The target is the Mor transcription activator domain-containing protein from Eikenella corrodens. Proteins of the Mor family switch on transcription, and the family takes its name from a regulator of phage Mu.

Target sequence: MRQIEFSEDDFRDVQHLIPEAFWAVVRVVGVSNAWDLVRHWGGTFFPVGQNRRGAGKKLHAVLVEIVGTEELAQQLETMYLAERGFYVPKCEDAFREMRDRAIRRDFDRLTGQELYPMKAYLAVRNLALDYGLTERRVWEIMKNTDIAPPKSTAQASLFAA

The binder is a nanobody, a single antibody domain that reaches its target mainly through three loops, CDR1 to CDR3.

Starting nanobody: QVQLQESGGGLVQAGGSLRLSCKASGITSSLPLMTWYRQAPGKERELVALINSGGSPKTVDSVKGRFTISRDNVQNTVYLEMNNLKPEDTAVYYCNAIGSPNLEEYWGQGTQVTVSS

The predicted pose of the binder on its target:
Amino acid sequence: MRQIEFSEDDFRDVQHLIPEAFWAVVRVVGVSNAWDLVRHWGGTFFPVGQNRRGAGKKLHAVLVEIVGTEELAQQLETMYLAERGFYVPKCEDAFREMRDRAIRRDFDRLTGQELYPMKAYLAVRNLALDYGLTERRVWEIMKNTDIAPPKSTAQASLFAA
Amino acid sequence: QVQLQESGGGLVQAGGSLRLSCKASGITSSLPLMTWYRQAPGKERELVALINSGGSPKTVDSVKGRFTISRDNVQNTVYLEMNNLKPEDTAVYYCNAIGSPNLEEYWGQGTQVTVSS
Repeated sequence: MRQIEFSEDDFRDVQHLIPEAFWAVVRVVGVSNAWDLVRHWGGTFFPVGQNRRGAGKKLHAVLVEIVGTEELAQQLETMYLAERGFYVPKCEDAFREMRDRAIRRDFDRLTGQELYPMKAYLAVRNLALDYGLTERRVWEIMKNTDIAPPKSTAQASLFAA
Repeated sequence: QVQLQESGGGLVQAGGSLRLSCKASGITSSLPLMTWYRQAPGKERELVALINSGGSPKTVDSVKGRFTISRDNVQNTVYLEMNNLKPEDTAVYYCNAIGSPNLEEYWGQGTQVTVSS
């Protein structure tokens, strides 16, 4: 099984699948920094304290590195001090959609080549191996379309920089 | 189409209090995240407070302990209680909402808050 990596741009395209509980964090730090939080801390609780002792100082430094500035890190810490931290979701639905979109795109590329287009059954087999899925699961993914938000009227970005 | 209407701004002396309201109308879905921003003359717009539909209120450090955000999900209204106001709180205050599932962003027209010394 090959290791498939997703980009920040892939995550940006599925922002509508970010769990609503995390939207406040994403609004504060922006989608780029939220992607770094999800990649490094997904499925865990990021603890927040007064940062007056060794372990707390190390965690503060990690947060500053992830969100890019001291100011953003301090803002998050202030906002979540009473809860002693915040949950960073795995974003499983978002990652599943990023994977499924990549599979559909790769299938179209493999079967739509101008010279020597790949037969559908062979493309499915290759994609199943590449993504660590069954051929049946790949066929199911091919039968679906991208989960897209309905038409937006004024959206620049859900999550400001 | 969702519309946000701010109210409650005005002129107040330092140390005073104001309560801002933001009523959302035309809602066909939920508004999971609602936010107060402010913009002082010659400055960039800045985050003040935010609240999700099920979460606790969050405020920025400069207003912590003085401002409280709350929401009434039945009335689709968000409030900003502002206490112990200072001249540096003088700004136009804007309400913002994010709709689900479409991630539509909505802005109110703003309400002026002026704090005299």

Residues are counted straight along each chain, so the nanobody numbers do not follow an antibody scheme. All structures and outcomes below were computed from models of the complex; nothing was measured in a laboratory.

The site combines helices with a loop near the end of the target chain. The target's W23 and A24 offer greasy surface, with acidic E20 and basic R27 close by. M79, Y80 and acidic E83 lie on another helical stretch, and P150 and L158 belong to the late loop. In the starting model, the binder's P32, L33, L50, I98 and L103 covered the greasy patch, while K58 and E105 formed salt bridges with the target's E83 and R27. S56 and S100 hydrogen-bonded to E83 and E20.

Each step below altered the best design so far, called the incumbent.

### Step 1: S56K + T59V + S100H

These three changes, two in CDR2 and one in CDR3, were together predicted to be strongly harmful, so the starting design stayed the incumbent. S56 had hydrogen-bonded to the target's E83 and S100 to its E20, while T59 only skimmed M79. The model gave no reliable placement for the new side chains. Lysine and histidine could both in principle suit acidic neighbors, so simple charge does not explain the result.

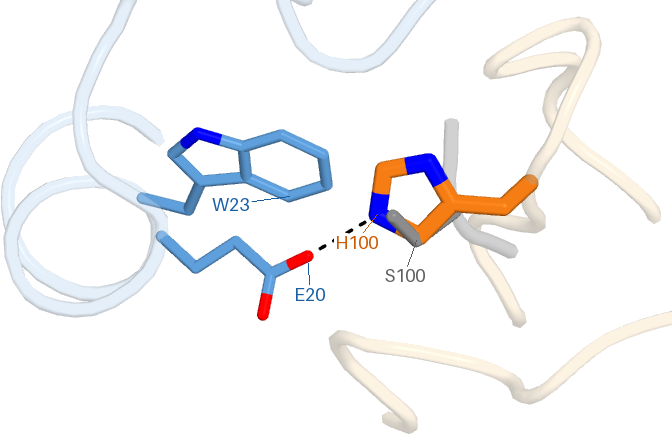
S100H with the target's E20 and W23; the old side chain is gray, the new one orange and the target's residues blue. Each close-up shows one of several predicted models, with close polar atoms joined by dashes; the text counts only contacts that most of the models share.

### Step 2: S100R + P101L + N102D

With these three neighboring CDR3 changes, predicted affinity fell steeply, and the starting design remained the incumbent. S100 had hydrogen-bonded to the target's E20, P101 had lightly touched H16, and N102 had rested against P150. No dependable new contacts could be read from the model. The three changes came as a set, so the blame cannot be divided among them.

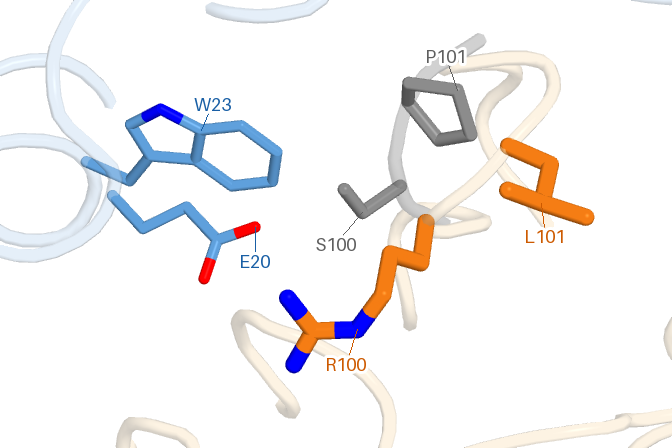
S100R and P101L, laid onto the earlier design's pose, near the target's E20 and W23.

### Step 3: T59A

This single CDR2 change was predicted to be helpful, and the design carrying A59 became the incumbent. Threonine had made only slight contact with the target's M79, and the smaller alanine did the same. The contacts therefore do not account for the gain.

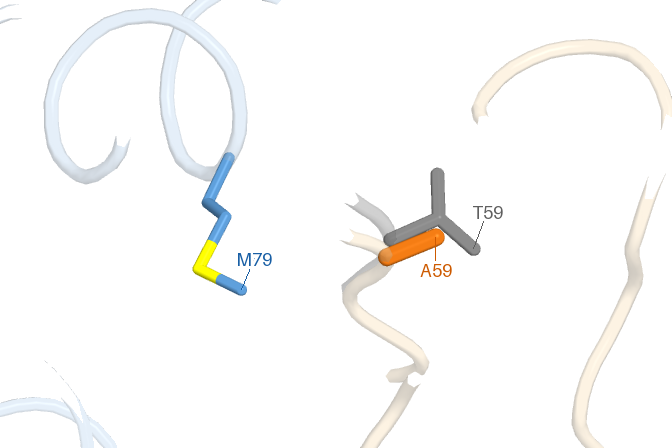
T59A beside the target's M79.

### Step 4: S56N

Asparagine in place of serine in CDR2 made the design far less likely to bind, by the model, and the incumbent was kept. By this point S56 only brushed the target's E83, and N56 could not be placed with confidence. Both residues are small and polar, so a loss of polarity cannot be the reason; the contacts leave this one open.

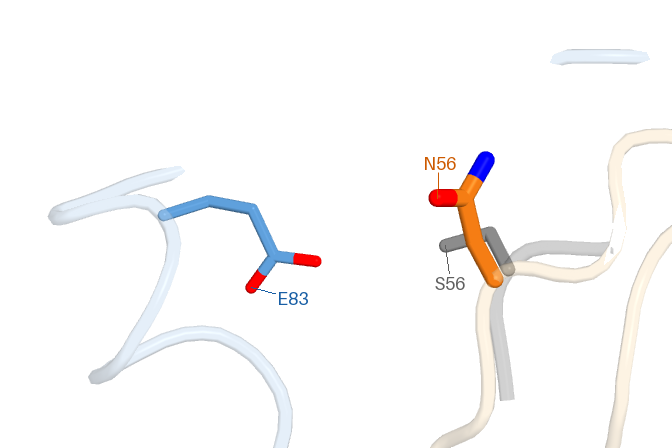
S56N near the target's E83.

### Step 5: L33I + K58T + A59Y

One CDR1 change and two in CDR2 were jointly predicted to be very harmful, leaving the incumbent in place. L33 had packed against the target's W23 and A24. K58 had covered M79 and Y80 while pairing its charge with E83, and A59 had barely reached M79. The modelled interface became unreliable. Threonine offers neither lysine's charge nor its length, which may have contributed, though the other two changes came with it.

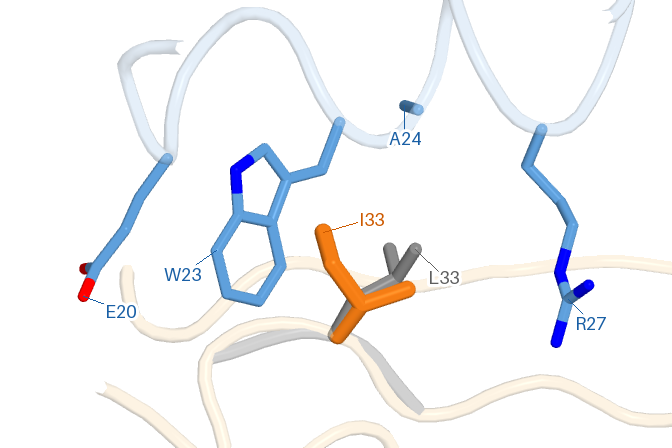
L33I, laid onto the earlier design's pose, near the target's E20, W23, A24 and R27.

### Step 6: P32N + L33I + S100M

Predicted affinity dropped sharply with this trio, two changes in CDR1 and one in CDR3, and the incumbent stood. P32 had packed on the target's E20 and W23, L33 on W23 and A24, and S100 had hydrogen-bonded to E20. The variant's own contacts were too uncertain to read. Asparagine is more polar than proline beside W23, and methionine cannot replace serine's hydrogen bond; either might have hurt, but neither was tested alone here.

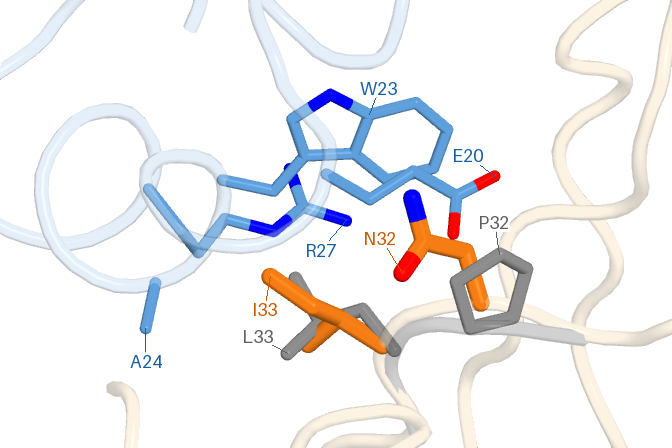
P32N and L33I, laid onto the earlier design's pose, near the target's E20, W23, A24 and R27.

### Step 7: S56I

Isoleucine at this CDR2 position, as a lone change, was predicted to be severely harmful, so the incumbent did not move. Serine had just grazed the target's E83, and the model found no convincing position for I56. A greasy side chain beside an acidic one is a plausible mismatch in this setting, with K58 still next to the same glutamate.

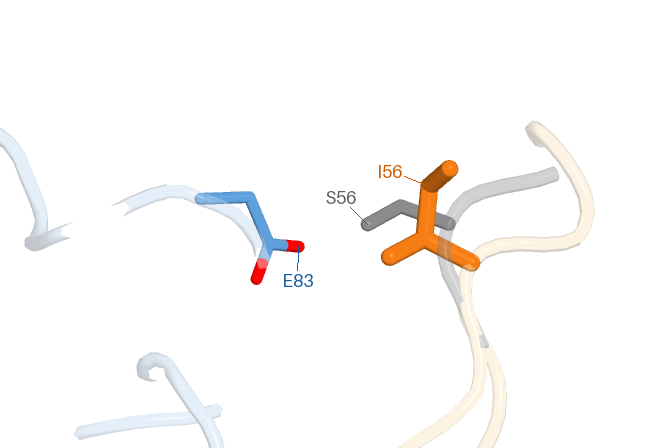
S56I near the target's E83.

### Step 8: A59I + L103T + E105S

This combination of one CDR2 change and two in CDR3 was far less likely to bind, by the model, and the incumbent carried on. L103 had packed on the target's Q15, H16, W23, L158 and F159, and E105 had formed a salt bridge with R27. A59 had little contact to lose. The replacements had no trustworthy pose. Threonine is smaller and more polar than leucine, and serine carries no charge, so both greasy contact and charge pairing were probably weakened.

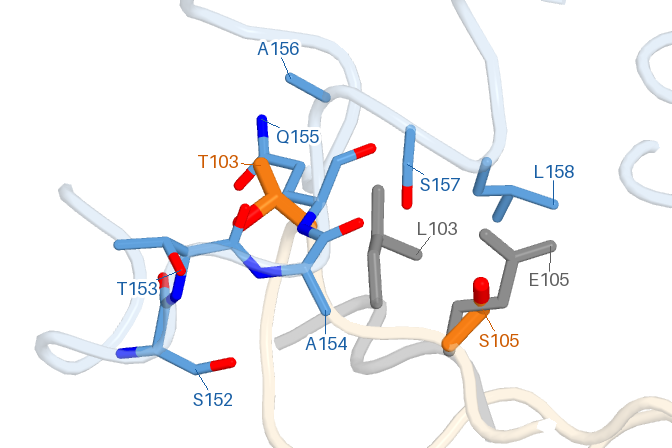
L103T and E105S, laid onto the earlier design's pose, with the target's loop from S152 to L158.

### Step 9: L50K + P101A + N102Y

One CDR2 change and two in CDR3 were together predicted to do great harm, and the incumbent was retained. L50 had packed on the target's A24 and R27, P101 had lightly met H16, and N102 had lain against P149 and P150. The new interface could not be modelled with confidence. Lysine brings positive charge close to the target's positive R27, a likely source of repulsion, although the other changes may also have mattered.

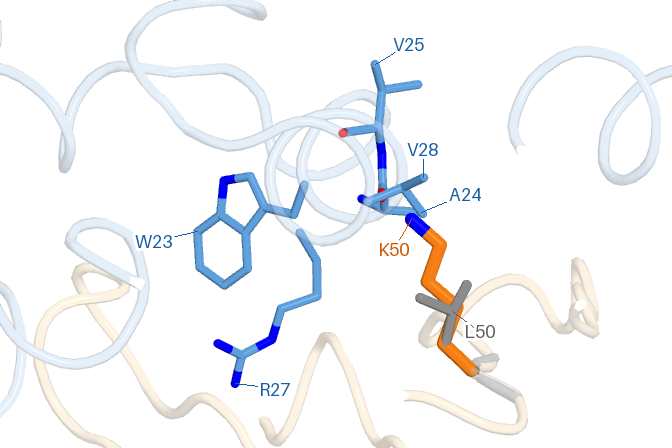
L50K, laid onto the earlier design's pose, near the target's W23, A24, V25, R27 and V28.

### Step 10: P32L + S56N + S100F

With one change in each CDR, predicted affinity again fell a long way, and the incumbent was unchanged. P32 had packed on the target's E20 and W23, S56 had brushed E83, and S100 had hydrogen-bonded to E20. None of the three new side chains settled into a believable position. S56N had already been strongly harmful alone, so this result says little about P32L or S100F.

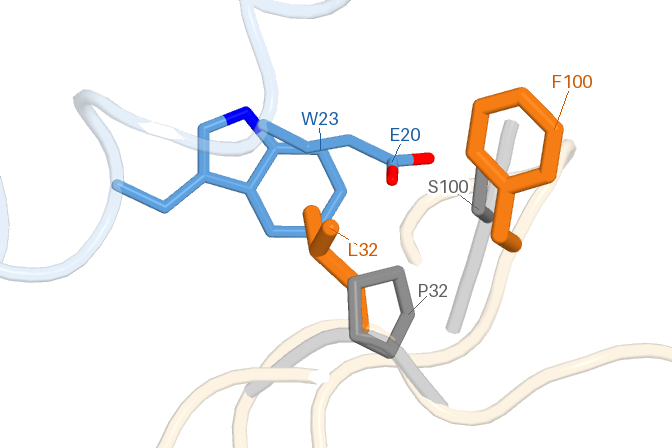
P32L and S100F, laid onto the earlier design's pose, near the target's E20 and W23.

### Step 11: S56I + K58F + N102W

This set, two CDR2 changes and one in CDR3, was predicted to be helpful, and the design carrying all three became the incumbent. The nanobody shifted on the target. I56 now packed on M79, Y80 and E83, and F58 on V28, Q75 and M79, in place of K58's salt bridge with E83. W102 spread over H16 and the loop from I147 to P150, and its backbone hydrogen-bonded to Q155. The likely reason is the larger greasy and aromatic surface. S56I had been harmful alone, so its value appears to depend on its surroundings.

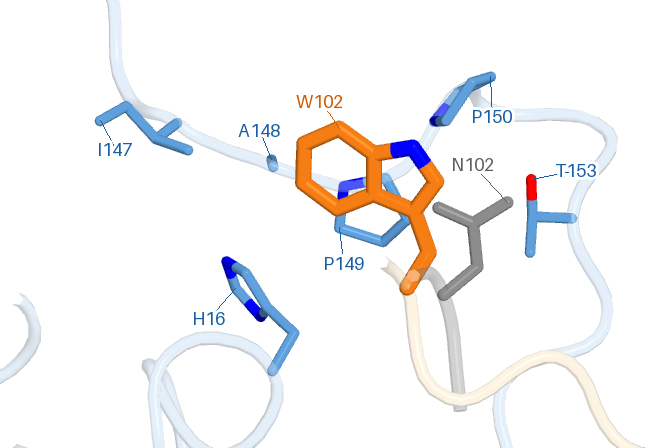
N102W with the target's H16, I147, A148, P149, P150 and T153.

### Step 12: S100G

Glycine at this CDR3 position was predicted to be highly harmful, and the incumbent was kept. S100 had still hydrogen-bonded to the target's E20, and the variant's interface could not be resolved reliably. Glycine has no side chain to offer E20, which may be why.

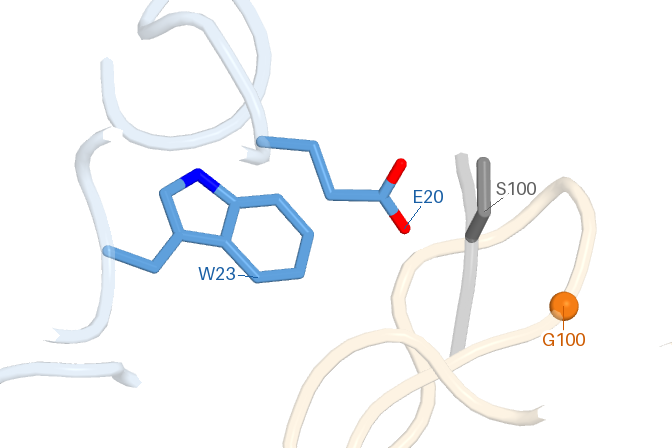
S100G near the target's E20 and W23.

### Step 13: L33V

Trimming this CDR1 leucine to valine lowered predicted affinity greatly, so the incumbent held. Here the pose could be read. L33 had packed on the target's W23, A24 and R27, whereas V33 kept W23 and A24 but lost R27. Elsewhere, the binder's D61 gave up a hydrogen bond to Q75. Valine's shorter side chain probably covers this patch less well.

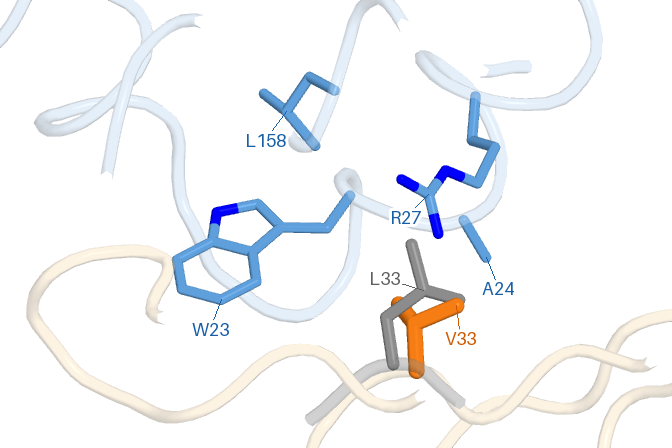
L33V near the target's W23, A24, R27 and L158.

### Step 14: S53R

Arginine at this CDR2 position was predicted to be helpful, and the R53 design took over as the incumbent. S53 had made no steady contact with the target, while R53 formed a salt bridge with E20. The binder's S100 lost its own hydrogen bond to E20 in the process. The pairing of opposite charges probably more than repaid that loss.

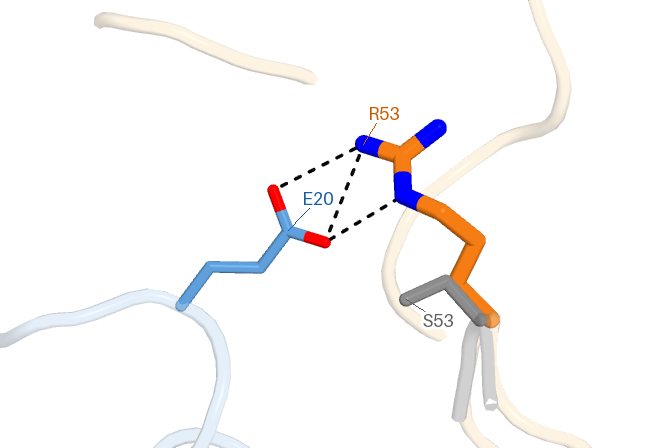
S53R reaching toward the target's E20.

### Step 15: P57L

Leucine for proline here in CDR2 was predicted to be harmless but no improvement, and the incumbent was left as it was. Both residues made only slight contact with the target's M79. L50 lost its packing on V28, and D61 its hydrogen bond to Q75, with no clear effect on the outcome. That D61 bond had also vanished in the L33V variant, so its loss alone is a poor explanation for that earlier fall.

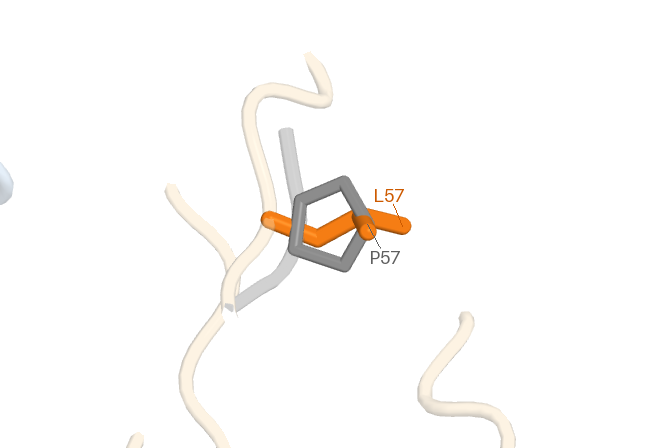
P57L, with no target residue close enough to be drawn.

### Step 16: N52Q + F58I + L103H

Two CDR2 changes and one in CDR3 made a variant that was much less likely to bind, by the model, so the incumbent stayed. N52 had barely met the target's A24. F58 had packed on V28, Q75 and M79, and L103 on Q15, H16, W23, Q155 and L158, with a backbone hydrogen bond to A156. The replacements had no secure pose. Isoleucine lacks phenylalanine's aromatic ring and histidine is more polar than leucine, so greasy contact may have suffered at both places.

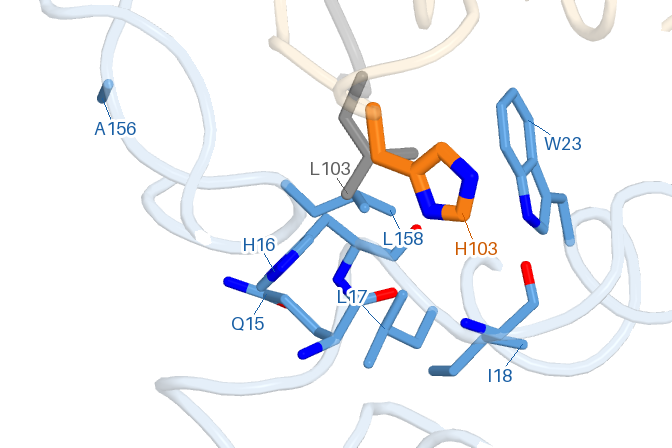
L103H near the target's Q15, H16, L17, I18, W23, A156 and L158.

### Step 17: L103V + E104D + E105Y

These three consecutive CDR3 changes were predicted to be gravely harmful, and the incumbent remained. V103 still touched the target's Q15, H16 and W23 but lost Q155, L158 and the backbone bond to A156. D104 exchanged packing on T153 for light contact with P150, K151 and S152. Y105 hydrogen-bonded to Q15 but lost E105's backbone bond to A154 and its packing on A156. S100 regained its bond to E20, which evidently did not make up the difference. Valine's smaller size may explain part of the lost contact.

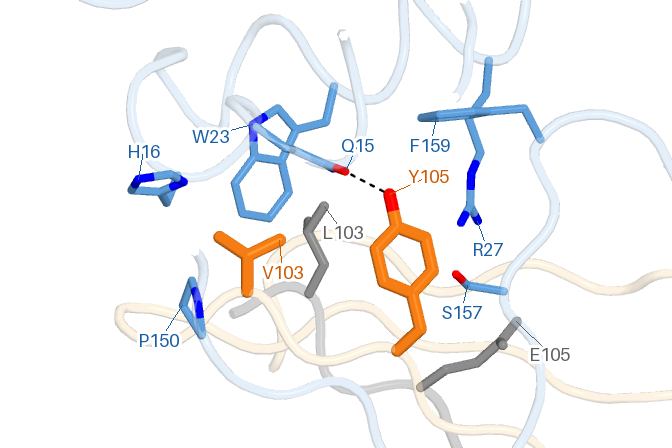
L103V and E105Y near the target's Q15, H16, W23, R27, P150, S157 and F159.

### Step 18: S100T

Threonine at this CDR3 position left predicted affinity about level, so the incumbent was not replaced. S100 had only touched the target's E20 and W23 lightly, and T100 packed on W23 instead. E104 lost its packing on T153. Serine and threonine are both small and carry a hydroxyl group, which fits the even result.

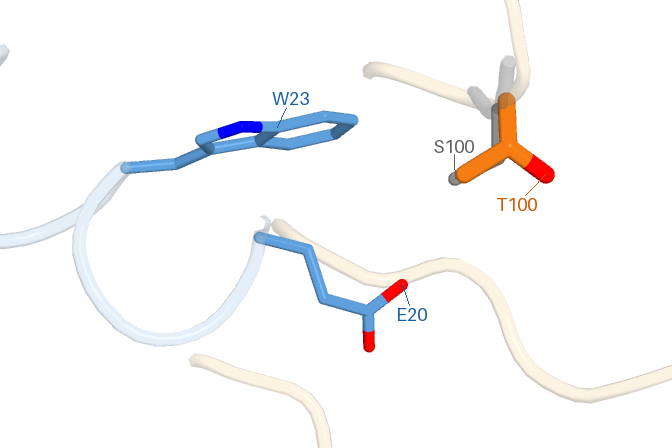
S100T near the target's E20 and W23.

### What this target wants from a binder

The overall best was the incumbent from S53R, which differs from the start by S53R, S56I, K58F, T59A and N102W. It was predicted to be far better than the starting design.

Final nanobody: QVQLQESGGGLVQAGGSLRLSCKASGITSSLPLMTWYRQAPGKERELVALINRGGIPFAVDSVKGRFTISRDNVQNTVYLEMNNLKPEDTAVYYCNAIGSPWLEEYWGQGTQVTVSS

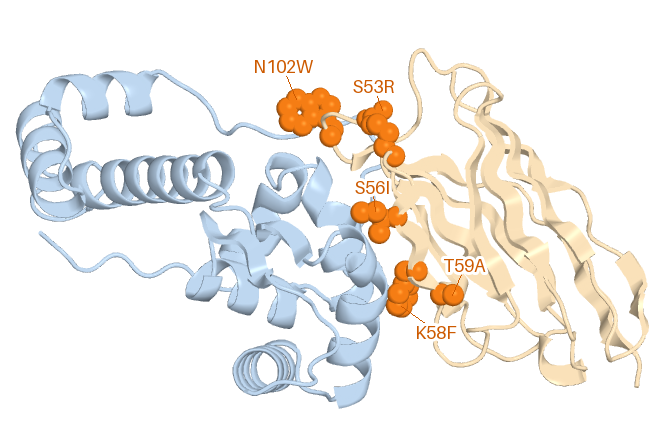
The whole final complex, with the target pale blue, the binder pale orange and the side chains that differ from the start as orange spheres.

The predictions favor a greasy core around the target's W23, A24 and R27. L33 is the best-supported part of it: valine alone was strongly harmful, and isoleucine appeared only in failing sets. L103 also seems to need leucine's size and greasiness, though threonine, histidine and valine were each tested only in company. At position 50, leucine is the safer choice, and lysine near R27 looks risky.

Toward M79 and Y80, the predictions favor broad greasy side chains: isoleucine at 56 and phenylalanine at 58, with tryptophan at 102 covering the late loop. These three arrived together, so their separate shares are unknown, and I56 failed without its partners. Position 59 is best kept small, as alanine was helpful there.

Charge helps where it meets its opposite. R53 facing E20 is the clearest case, because that change was tested alone. Position 100 is best left as serine, or threonine now that R53 is present; glycine was harmful before R53 arrived, and bulkier residues appeared only in failing sets. E105 is also best left alone, and position 57 appears tolerant of leucine.

The things to avoid are shortening the core leucines, placing positive charge beside R27, and assuming that a change judged in one setting will behave the same way in another.